A binder for this site on the eIF-4F 25 kDa subunit faces an uneven surface of helices and loops, where aromatic and aliphatic side chains lie among charged ones. It must cover nonpolar groups without stripping polar groups of water and leaving them unpartnered. The starting design is a 77-residue minibinder with two helices. All structures and binding effects described here are computed predictions, not laboratory measurements.

Target sequence: MVAFFSLLKKTFDCLRNSTTGYLVSLEFRLEGGKDFAMATLDPVQAHDDSNHDPELLMSHPLQNKWTFWYYKPDKSLPWEQNLHKVTDFDTVEGFWALHNHIKPPSELQMGLDFNLFKEGIKPMWEDPSNIKGGKWVLNLDKRRRGPENDKLWLELVLSMIGELYDDDNDDICGAVFQVRPKCERIAIWLGNTGNKEAVLRIGHKIKEFLELPPKMIIVYEDHKDAANKTGSMAKNMFSI

Starting binder sequence: SLLKKIERILKRLLQKAISVFDQYEAVYYKVRQAKADGDDEAQAKYEAELARVGARLEKVVKKRNVQYRRYVEVANQ

Predicted structure:
Amino acid sequence: MVAFFSLLKKTFDCLRNSTTGYLVSLEFRLEGGKDFAMATLDPVQAHDDSNHDPELLMSHPLQNKWTFWYYKPDKSLPWEQNLHKVTDFDTVEGFWALHNHIKPPSELQMGLDFNLFKEGIKPMWEDPSNIKGGKWVLNLDKRRRGPENDKLWLELVLSMIGELYDDDNDDICGAVFQVRPKCERIAIWLGNTGNKEAVLRIGHKIKEFLELPPKMIIVYEDHKDAANKTGSMAKNMFSI
Amino acid sequence: SLLKKIERILKRLLQKAISVFDQYEAVYYKVRQAKADGDDEAQAKYEAELARVGARLEKVVKKRNVQYRRYVEVANQ
Repeated sequence: MVAFFSLLKKTFDCLRNSTTGYLVSLEFRLEGGKDFAMATLDPVQAHDDSNHDPELLMSHPLQNKWTFWYYKPDKSLPWEQNLHKVTDFDTVEGFWALHNHIKPPSELQMGLDFNLFKEGIKPMWEDPSNIKGGKWVLNLDKRRRGPENDKLWLELVLSMIGELYDDDNDDICGAVFQVRPKCERIAIWLGNTGNKEAVLRIGHKIKEFLELPPKMIIVYEDHKDAANKTGSMAKNMFSI
Repeated sequence: SLLKKIERILKRLLQKAISVFDQYEAVYYKVRQAKADGDDEAQAKYEAELARVGARLEKVVKKRNVQYRRYVEVANQ
């Protein structure tokens, strides 16, 4: 809800200041009151028309271009072949088009991962942008996979593409949703574990944006420590 | 012309949507304040109001989108 509102506000602030904002397509999700409710603004079919000012068809650009991947395990294939690039987007409209056409996390088959990363960053810890970093991890109750976990994922994604981490936005690499036998995991990947103050600020903002109860702990894991011989029992660098 | 008439409608509906969004924003901050105060009764009241204003915002945007589709159709003639 917090991240959704912030993005909605940026959109309306932009429309308020635009001389042609009355002629652009609107494609946003509205949130309900107490419960997070997805309300889709009906997309207006934009049509290419050579008789009109190109400004009339402008999209709402995001600060970064994002790439969506999914991971589908097949042990008969090399790991790399299990990672599938789906599409990229750099507009608010592009994000909602993707979101509206893919299954929500609550409908994913066991073992599948969603990955949303900045353009040029592969969803693997060995990527040059990830190798010195780590991830904030939220472990989710398997019994409550439905709409609640979908809301948490959406809020995290909106916080990233909406650039809601202020001066720390450049530390954000991407986010991963993992479906596993005992749990579901949401993680946001950061590029610089050494920037400990930024890591902690981001972690606190995640708890704020997702409206996590104070009792619900998120943990930060350094990628190198997680990949080391203690990977199955990775040590938590921070817990908040 | 017809395009100019539809443009005028689109401008009016966008200004209305912006106005309703300002109301939505004001209520949103009341919800946040009630949560910070631990005032469960106020929080429930403002969350219900937020849902009503949100529904009104959605209705205005739907009306605008109808006119936007009409604008595009006429422009393609």

Substitutions always refer to the binder. Each mutant is made from, and compared with, the baseline: the best design up to that point.

## Mutant 1: E7M and E47A

In the first helix, E7 rests against target Y22; in the second, E47 grazes target K34. The model says that E7M with E47A weakens the interface. The mutant has no reliable placement on the target, so its contacts cannot explain the loss.

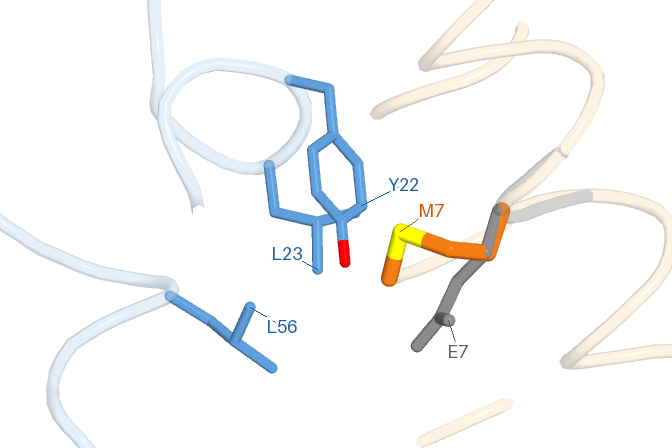
E7M, overlaid on the baseline pose near target Y22, L23 and L56, with the old side chain gray, the new one orange and target residues blue. The close-ups each come from a single predicted structure, whose polar contacts are dashed; the text counts only contacts that most of the models share.

## Mutant 2: F21K and N76S

F21, in the first helix, lies against target F5, L8, K9 and F12, while N76, near the binder's end, hydrogen-bonds to target H47. Predicted binding of the F21K/N76S mutant underperforms the baseline. Its position is uncertain. A charged lysine may suit this largely nonpolar patch poorly, although N76S could also contribute.

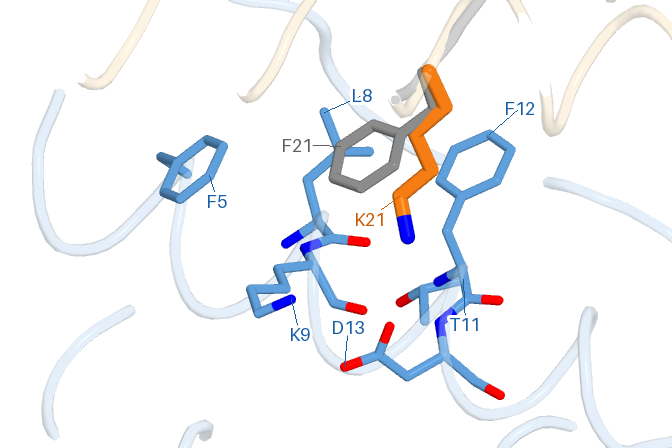
F21K, overlaid on the baseline pose near target F5, L8, K9 and F12.

## Mutant 3: E25S and L50W

E25 contacts target F5 and forms a salt bridge with target K9, whereas L50 only brushes target M1. By the model's reckoning, E25S with L50W gives a weaker binder than the baseline. No dependable pose emerges. Serine cannot maintain the ion pair and tryptophan may crowd its surroundings, but these possibilities are not separated.

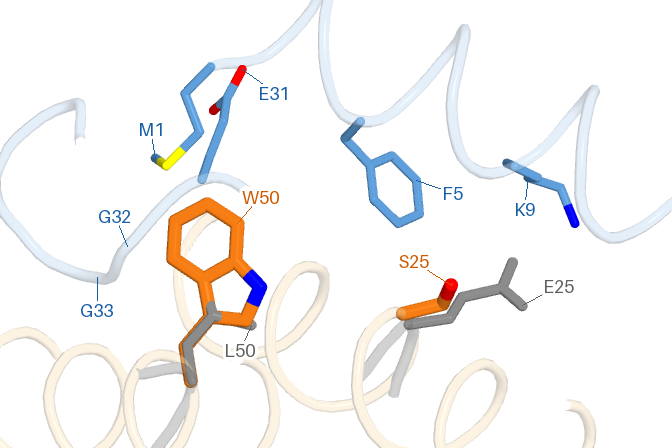
E25S and L50W, overlaid on the baseline pose near target M1, F5 and K9.

## Mutant 4: F21V and V72I

F21 occupies the patch around target F5 and F12, and V72 lightly contacts target Q45 and H47. According to the prediction, the F21V/V72I mutant binds worse than the baseline. Its placement is unresolved. Valine is nonpolar but short and less favorable in a helix, so hydrophobicity alone may not replace the ring; V72I remains an alternative cause.

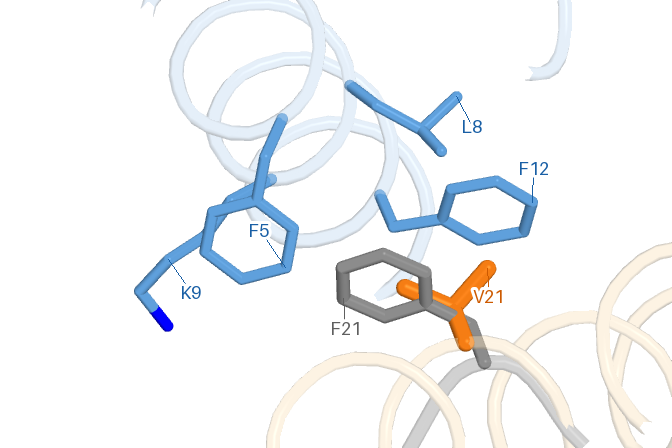
F21V, overlaid on the baseline pose near target F5, L8, K9 and F12.

## Mutant 5: L14F, E58D and V72E

L14 meets target L15, G21 and Y22, E58 lies against target L30, and V72 skims target Q45 and H47. The computed verdict on L14F, E58D and V72E is essentially unchanged binding. The binder adopts a different pose, in which D58 pairs with target K215 while F14 and E72 find no lasting partner. This says little about their fit in the original pose, and the starting design remains the baseline.

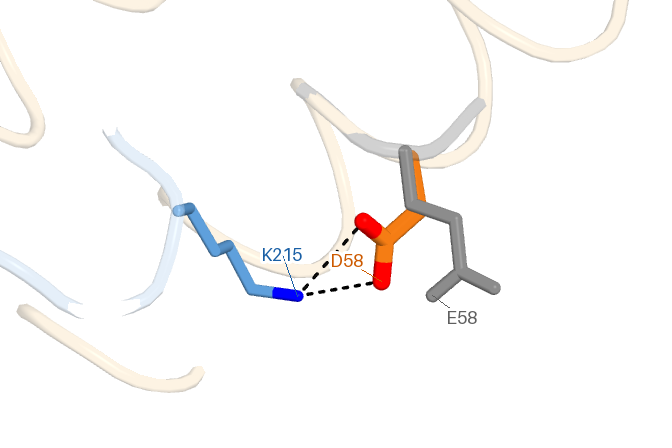
E58D near target K215, with the baseline binder overlaid on the mutant's pose.

## Mutant 6: Y68R and R70M

In the second helix, Y68 lies along target L23, V24 and S25 and hydrogen-bonds to the L23 backbone. R70 has no persistent partner. The model says that Y68R with R70M greatly strengthens the interface, and both are carried forward.

The pose shifts. R68 retains the tyrosine's contacts and adds salt bridges to target D53 and E55, while M70 settles against target V92, L158 and I161. Binder L2 and K5 now reach target E155, and L2 also meets target L158, although binder K35 loses its salt bridge to target E211. Placing a cation near acids and a flexible nonpolar chain near aliphatic residues plausibly explains the gain, but neither substitution is tested alone.

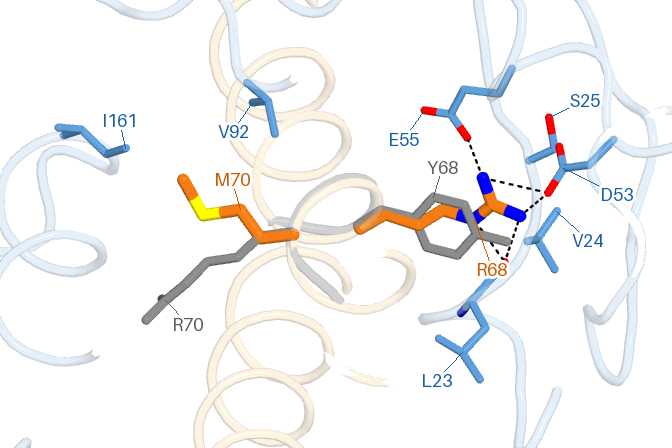
Y68R and R70M near target L23, D53, E55, V92 and I161, with the preceding binder overlaid on the mutant's pose.

## Mutant 7: E58M and V74L

In the shifted pose, E58 contacts target R29 and V74 rests on target W96. Predicted binding of the E58M/V74L mutant falls far below the baseline. No trustworthy pose remains. Leucine may be too large beside the tryptophan, or the glutamate may matter near the arginine; this mutant alone cannot distinguish the two.

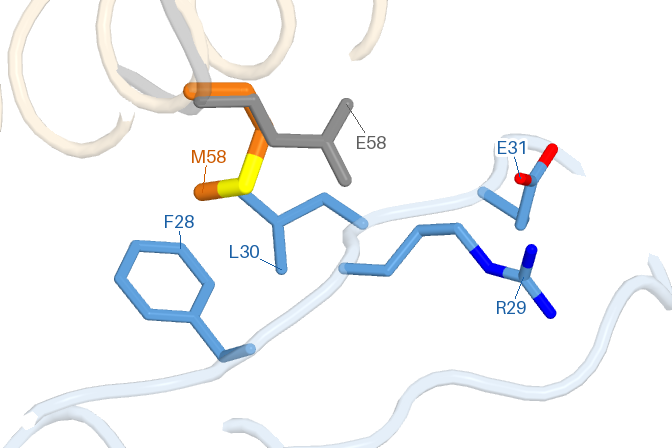
E58M, overlaid on the baseline pose near target F28, R29 and L30.

## Mutant 8: I18F, E58M and Q67W

I18 touches target R16, E58 touches target R29, and Q67 only just reaches target G162 and L164. By the model's reckoning, I18F, E58M and Q67W together make a far stronger binder, which becomes the baseline.

F18 spreads across target F12, L15 and R16, with a backbone hydrogen bond to R16, and M58 meets target F28. W67 covers target L158, S159, G162 and L164 and hydrogen-bonds to the G162 backbone. Glycine, lacking a side chain, probably leaves room for the indole. Binder K63 gains a salt bridge to target D166, while binder K5, E7 and L14 lose some interactions. Greater nonpolar burial is the likely benefit, though no single substitution can be credited. The presence of E58M here suggests that V74L caused the preceding loss.

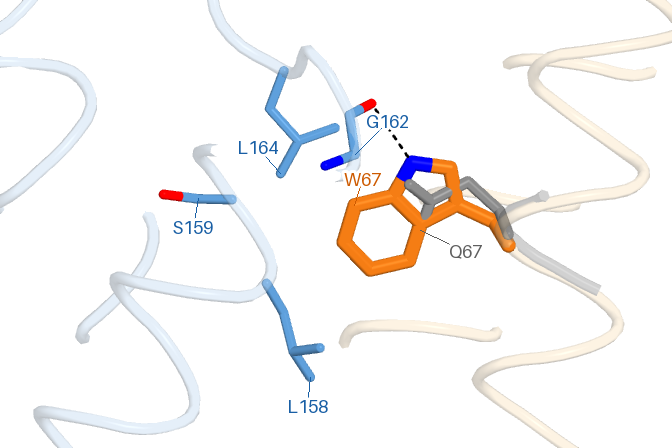
Q67W beside target L158, S159, G162 and L164.

## Mutant 9: L2M and E7S

L2 lies against target E155 and L158, and E7 against target Y22. According to the prediction, the L2M/E7S mutant binds much as the baseline does, and it is not retained. M2 contacts target L154 and E155, S7 scarcely reaches target Y22, and binder K5, N65 and W67 gain interactions. These peripheral positions appear tolerant, perhaps because neighbors compensate.

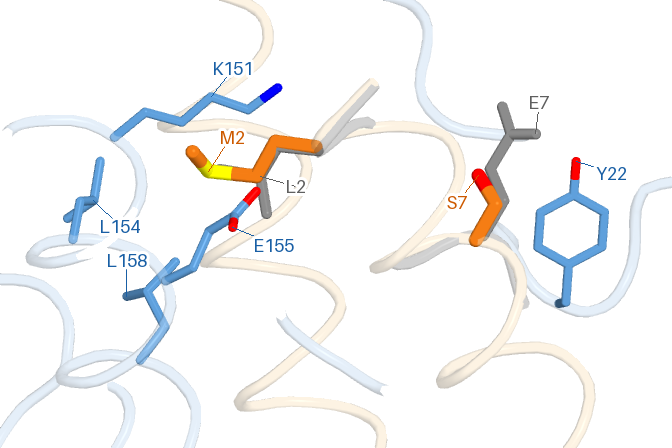
L2M and E7S near target Y22, L154, E155 and L158.

## Mutant 10: I9T and F18N

I9 sits against target L164 and F209, and F18 against target F12, L15 and R16. The computed verdict on I9T with F18N is reduced binding. The pose shifts: T9 keeps only marginal contact, N18 has no stable partner, and binder E7, L10 and K11 leave target Y22. Binder R12 also approaches the like charge of target K205. Smaller, polar side chains probably anchor the first helix less well on these nonpolar patches.

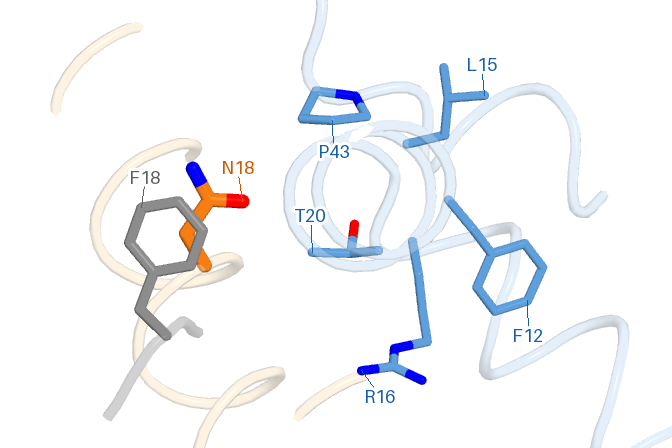
F18N near target F12, L15 and R16.

## Mutant 11: A17W, R69T and M70H

A17 faces target F12. R69 runs along target L56, H60 and V92 and forms a salt bridge with target E93, while M70 contacts target L158 and I161. The model says that A17W, R69T and M70H together severely weaken the interface. The binder cannot be placed with confidence. Crowding at position 17, a lost ion pair at 69 and added polarity at 70 are all possible causes.

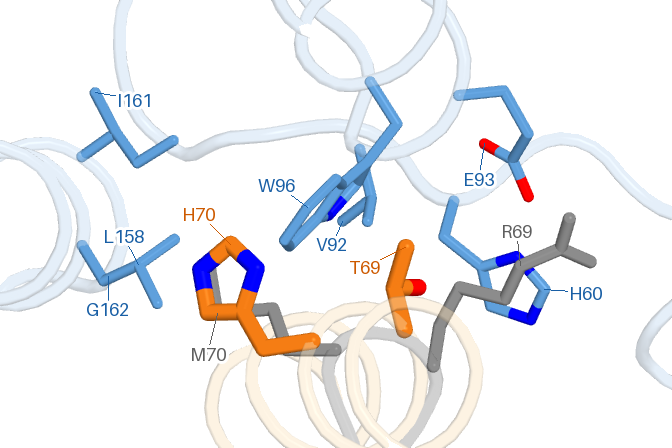
R69T and M70H, overlaid on the baseline pose near target H60, V92, E93, L158 and I161.

## Mutant 12: K5V and R69W

K5 forms a salt bridge with target E155, hydrogen-bonds to the target F209 backbone and touches target E211. R69 pairs with target E93. Predicted binding of the K5V/R69W mutant underperforms the baseline by a wide margin. V5 retains only nonpolar contact with target F209. W69 still covers target L56, H60 and V92, but offers target E93 a hydrogen bond in place of the salt bridge. Because much of the packing survives, the lost charge pairing is the likelier cause, at either or both positions.

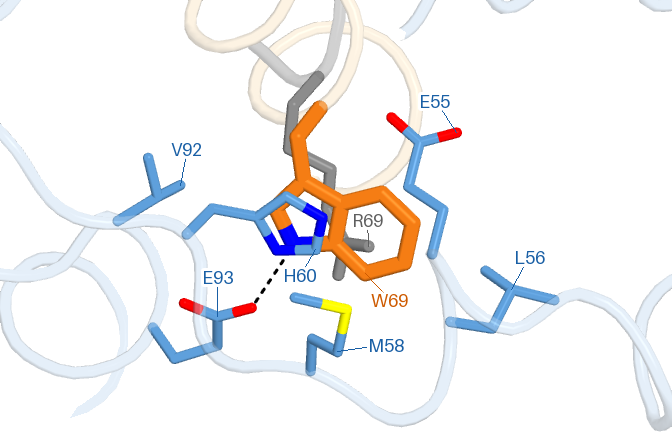
R69W among target L56, H60, V92 and E93.

## Mutant 13: F18L, R68Y and M70F

F18 covers target F12, L15 and R16; R68 binds the target L23 backbone and pairs with target D53 and E55; M70 meets target L158 and I161. By the model's reckoning, F18L, R68Y and M70F give about as good a binder as the baseline, which stands.

L18 keeps target F12 and R16. Y68 still lies along target L23 to S25 but lacks the salt bridges and hydrogen bond, while F70 extends its coverage to target V92 and G162. The arginine's ion pairs are thus dispensable in this combination, possibly offset by the broader packing at position 70.

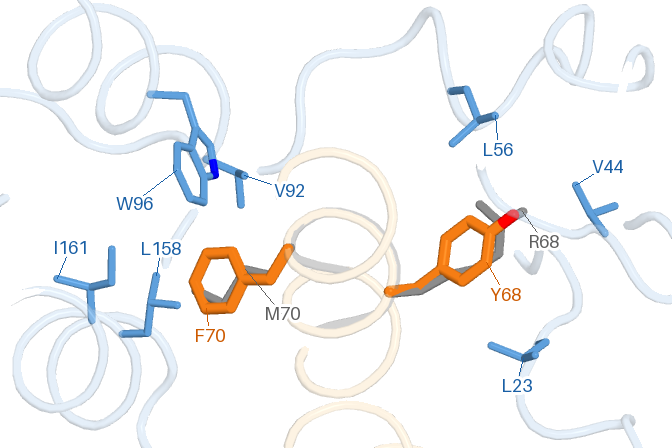
R68Y and M70F near target L23, V92, L158 and I161.

## Mutant 14: R8Y, L14M and F21Q

R8 pairs with target E211, L14 contacts target G21 and Y22, and F21 covers target F5, L8, K9 and F12. According to the prediction, R8Y, L14M and F21Q together bind no differently from the baseline, to a close approximation, and are not kept.

The pose shifts, Y8 and M14 lack steady partners, and Q21 moves to target L26. Binder K5 gains a salt bridge to target E211, while binder E7, L10 and K11 leave target Y22. The contacts do not readily explain this tolerance. F21 may matter less than in the starting design now that the second helix is more extensively engaged.

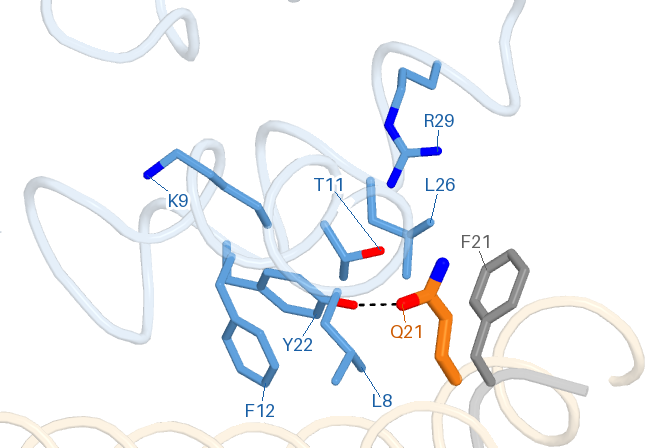
F21Q near target L8, F12, Y22 and L26.

## Mutant 15: A55K, R64Y and R68K

A55 has no consistent partner. R64 hydrogen-bonds to the backbone of target G21, Y22 and V24 and touches target L26, while R68 pairs with target D53 and E55. The computed verdict on A55K, R64Y and R68K is roughly unchanged binding, so the baseline stays.

K55 reaches target L30, and Y64 preserves the backbone bonding and extends it to target L23. K68 hydrogen-bonds to target S25 and the L23 backbone but forms no salt bridges. This stretch of the target seems to accept different side chains that can pack along it and supply hydrogen bonds.

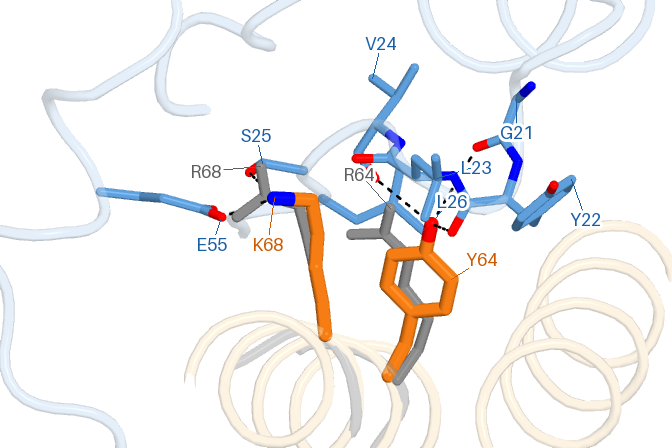
R64Y and R68K along target G21 to L26, with target E55 nearby.

Mutant 8 is the best design overall, carrying I18F, E58M, Q67W, Y68R and R70M. It is predicted to bind far better than the starting design, through a confidently modelled interface.

Final binder sequence: SLLKKIERILKRLLQKAFSVFDQYEAVYYKVRQAKADGDDEAQAKYEAELARVGARLMKVVKKRNVWRRMYVEVANQ

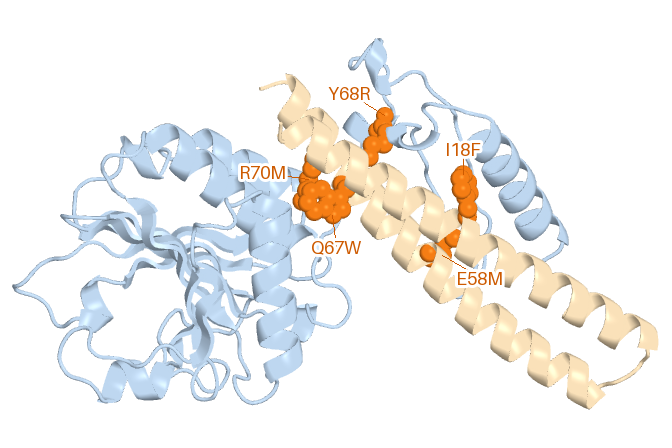
The whole final complex, with the target pale blue, the binder pale orange and side chains that differ from the start as orange spheres.

The predictions favor substantial nonpolar side chains at the main packing sites: tryptophan at binder position 67 over target G162, methionine or phenylalanine at 70 against target L158 and I161, and phenylalanine or leucine at 18 beside target F12. Isoleucine at 9 and methionine at 58 extend this coverage, and phenylalanine at 21 suits the retained pose without being indispensable. They also favor keeping binder K5 and R69 opposite target E155 and E93. Positions 64 and 68 accept several long or aromatic hydrogen-bond donors along target G21 to S25.

Changes to avoid, judging from predicted losses, are small polar residues at binder positions 9 and 18, removal of the charges at 5 and 69, and probably added bulk at 17 or 74. Because every mutant combines substitutions, each of these preferences remains an inference.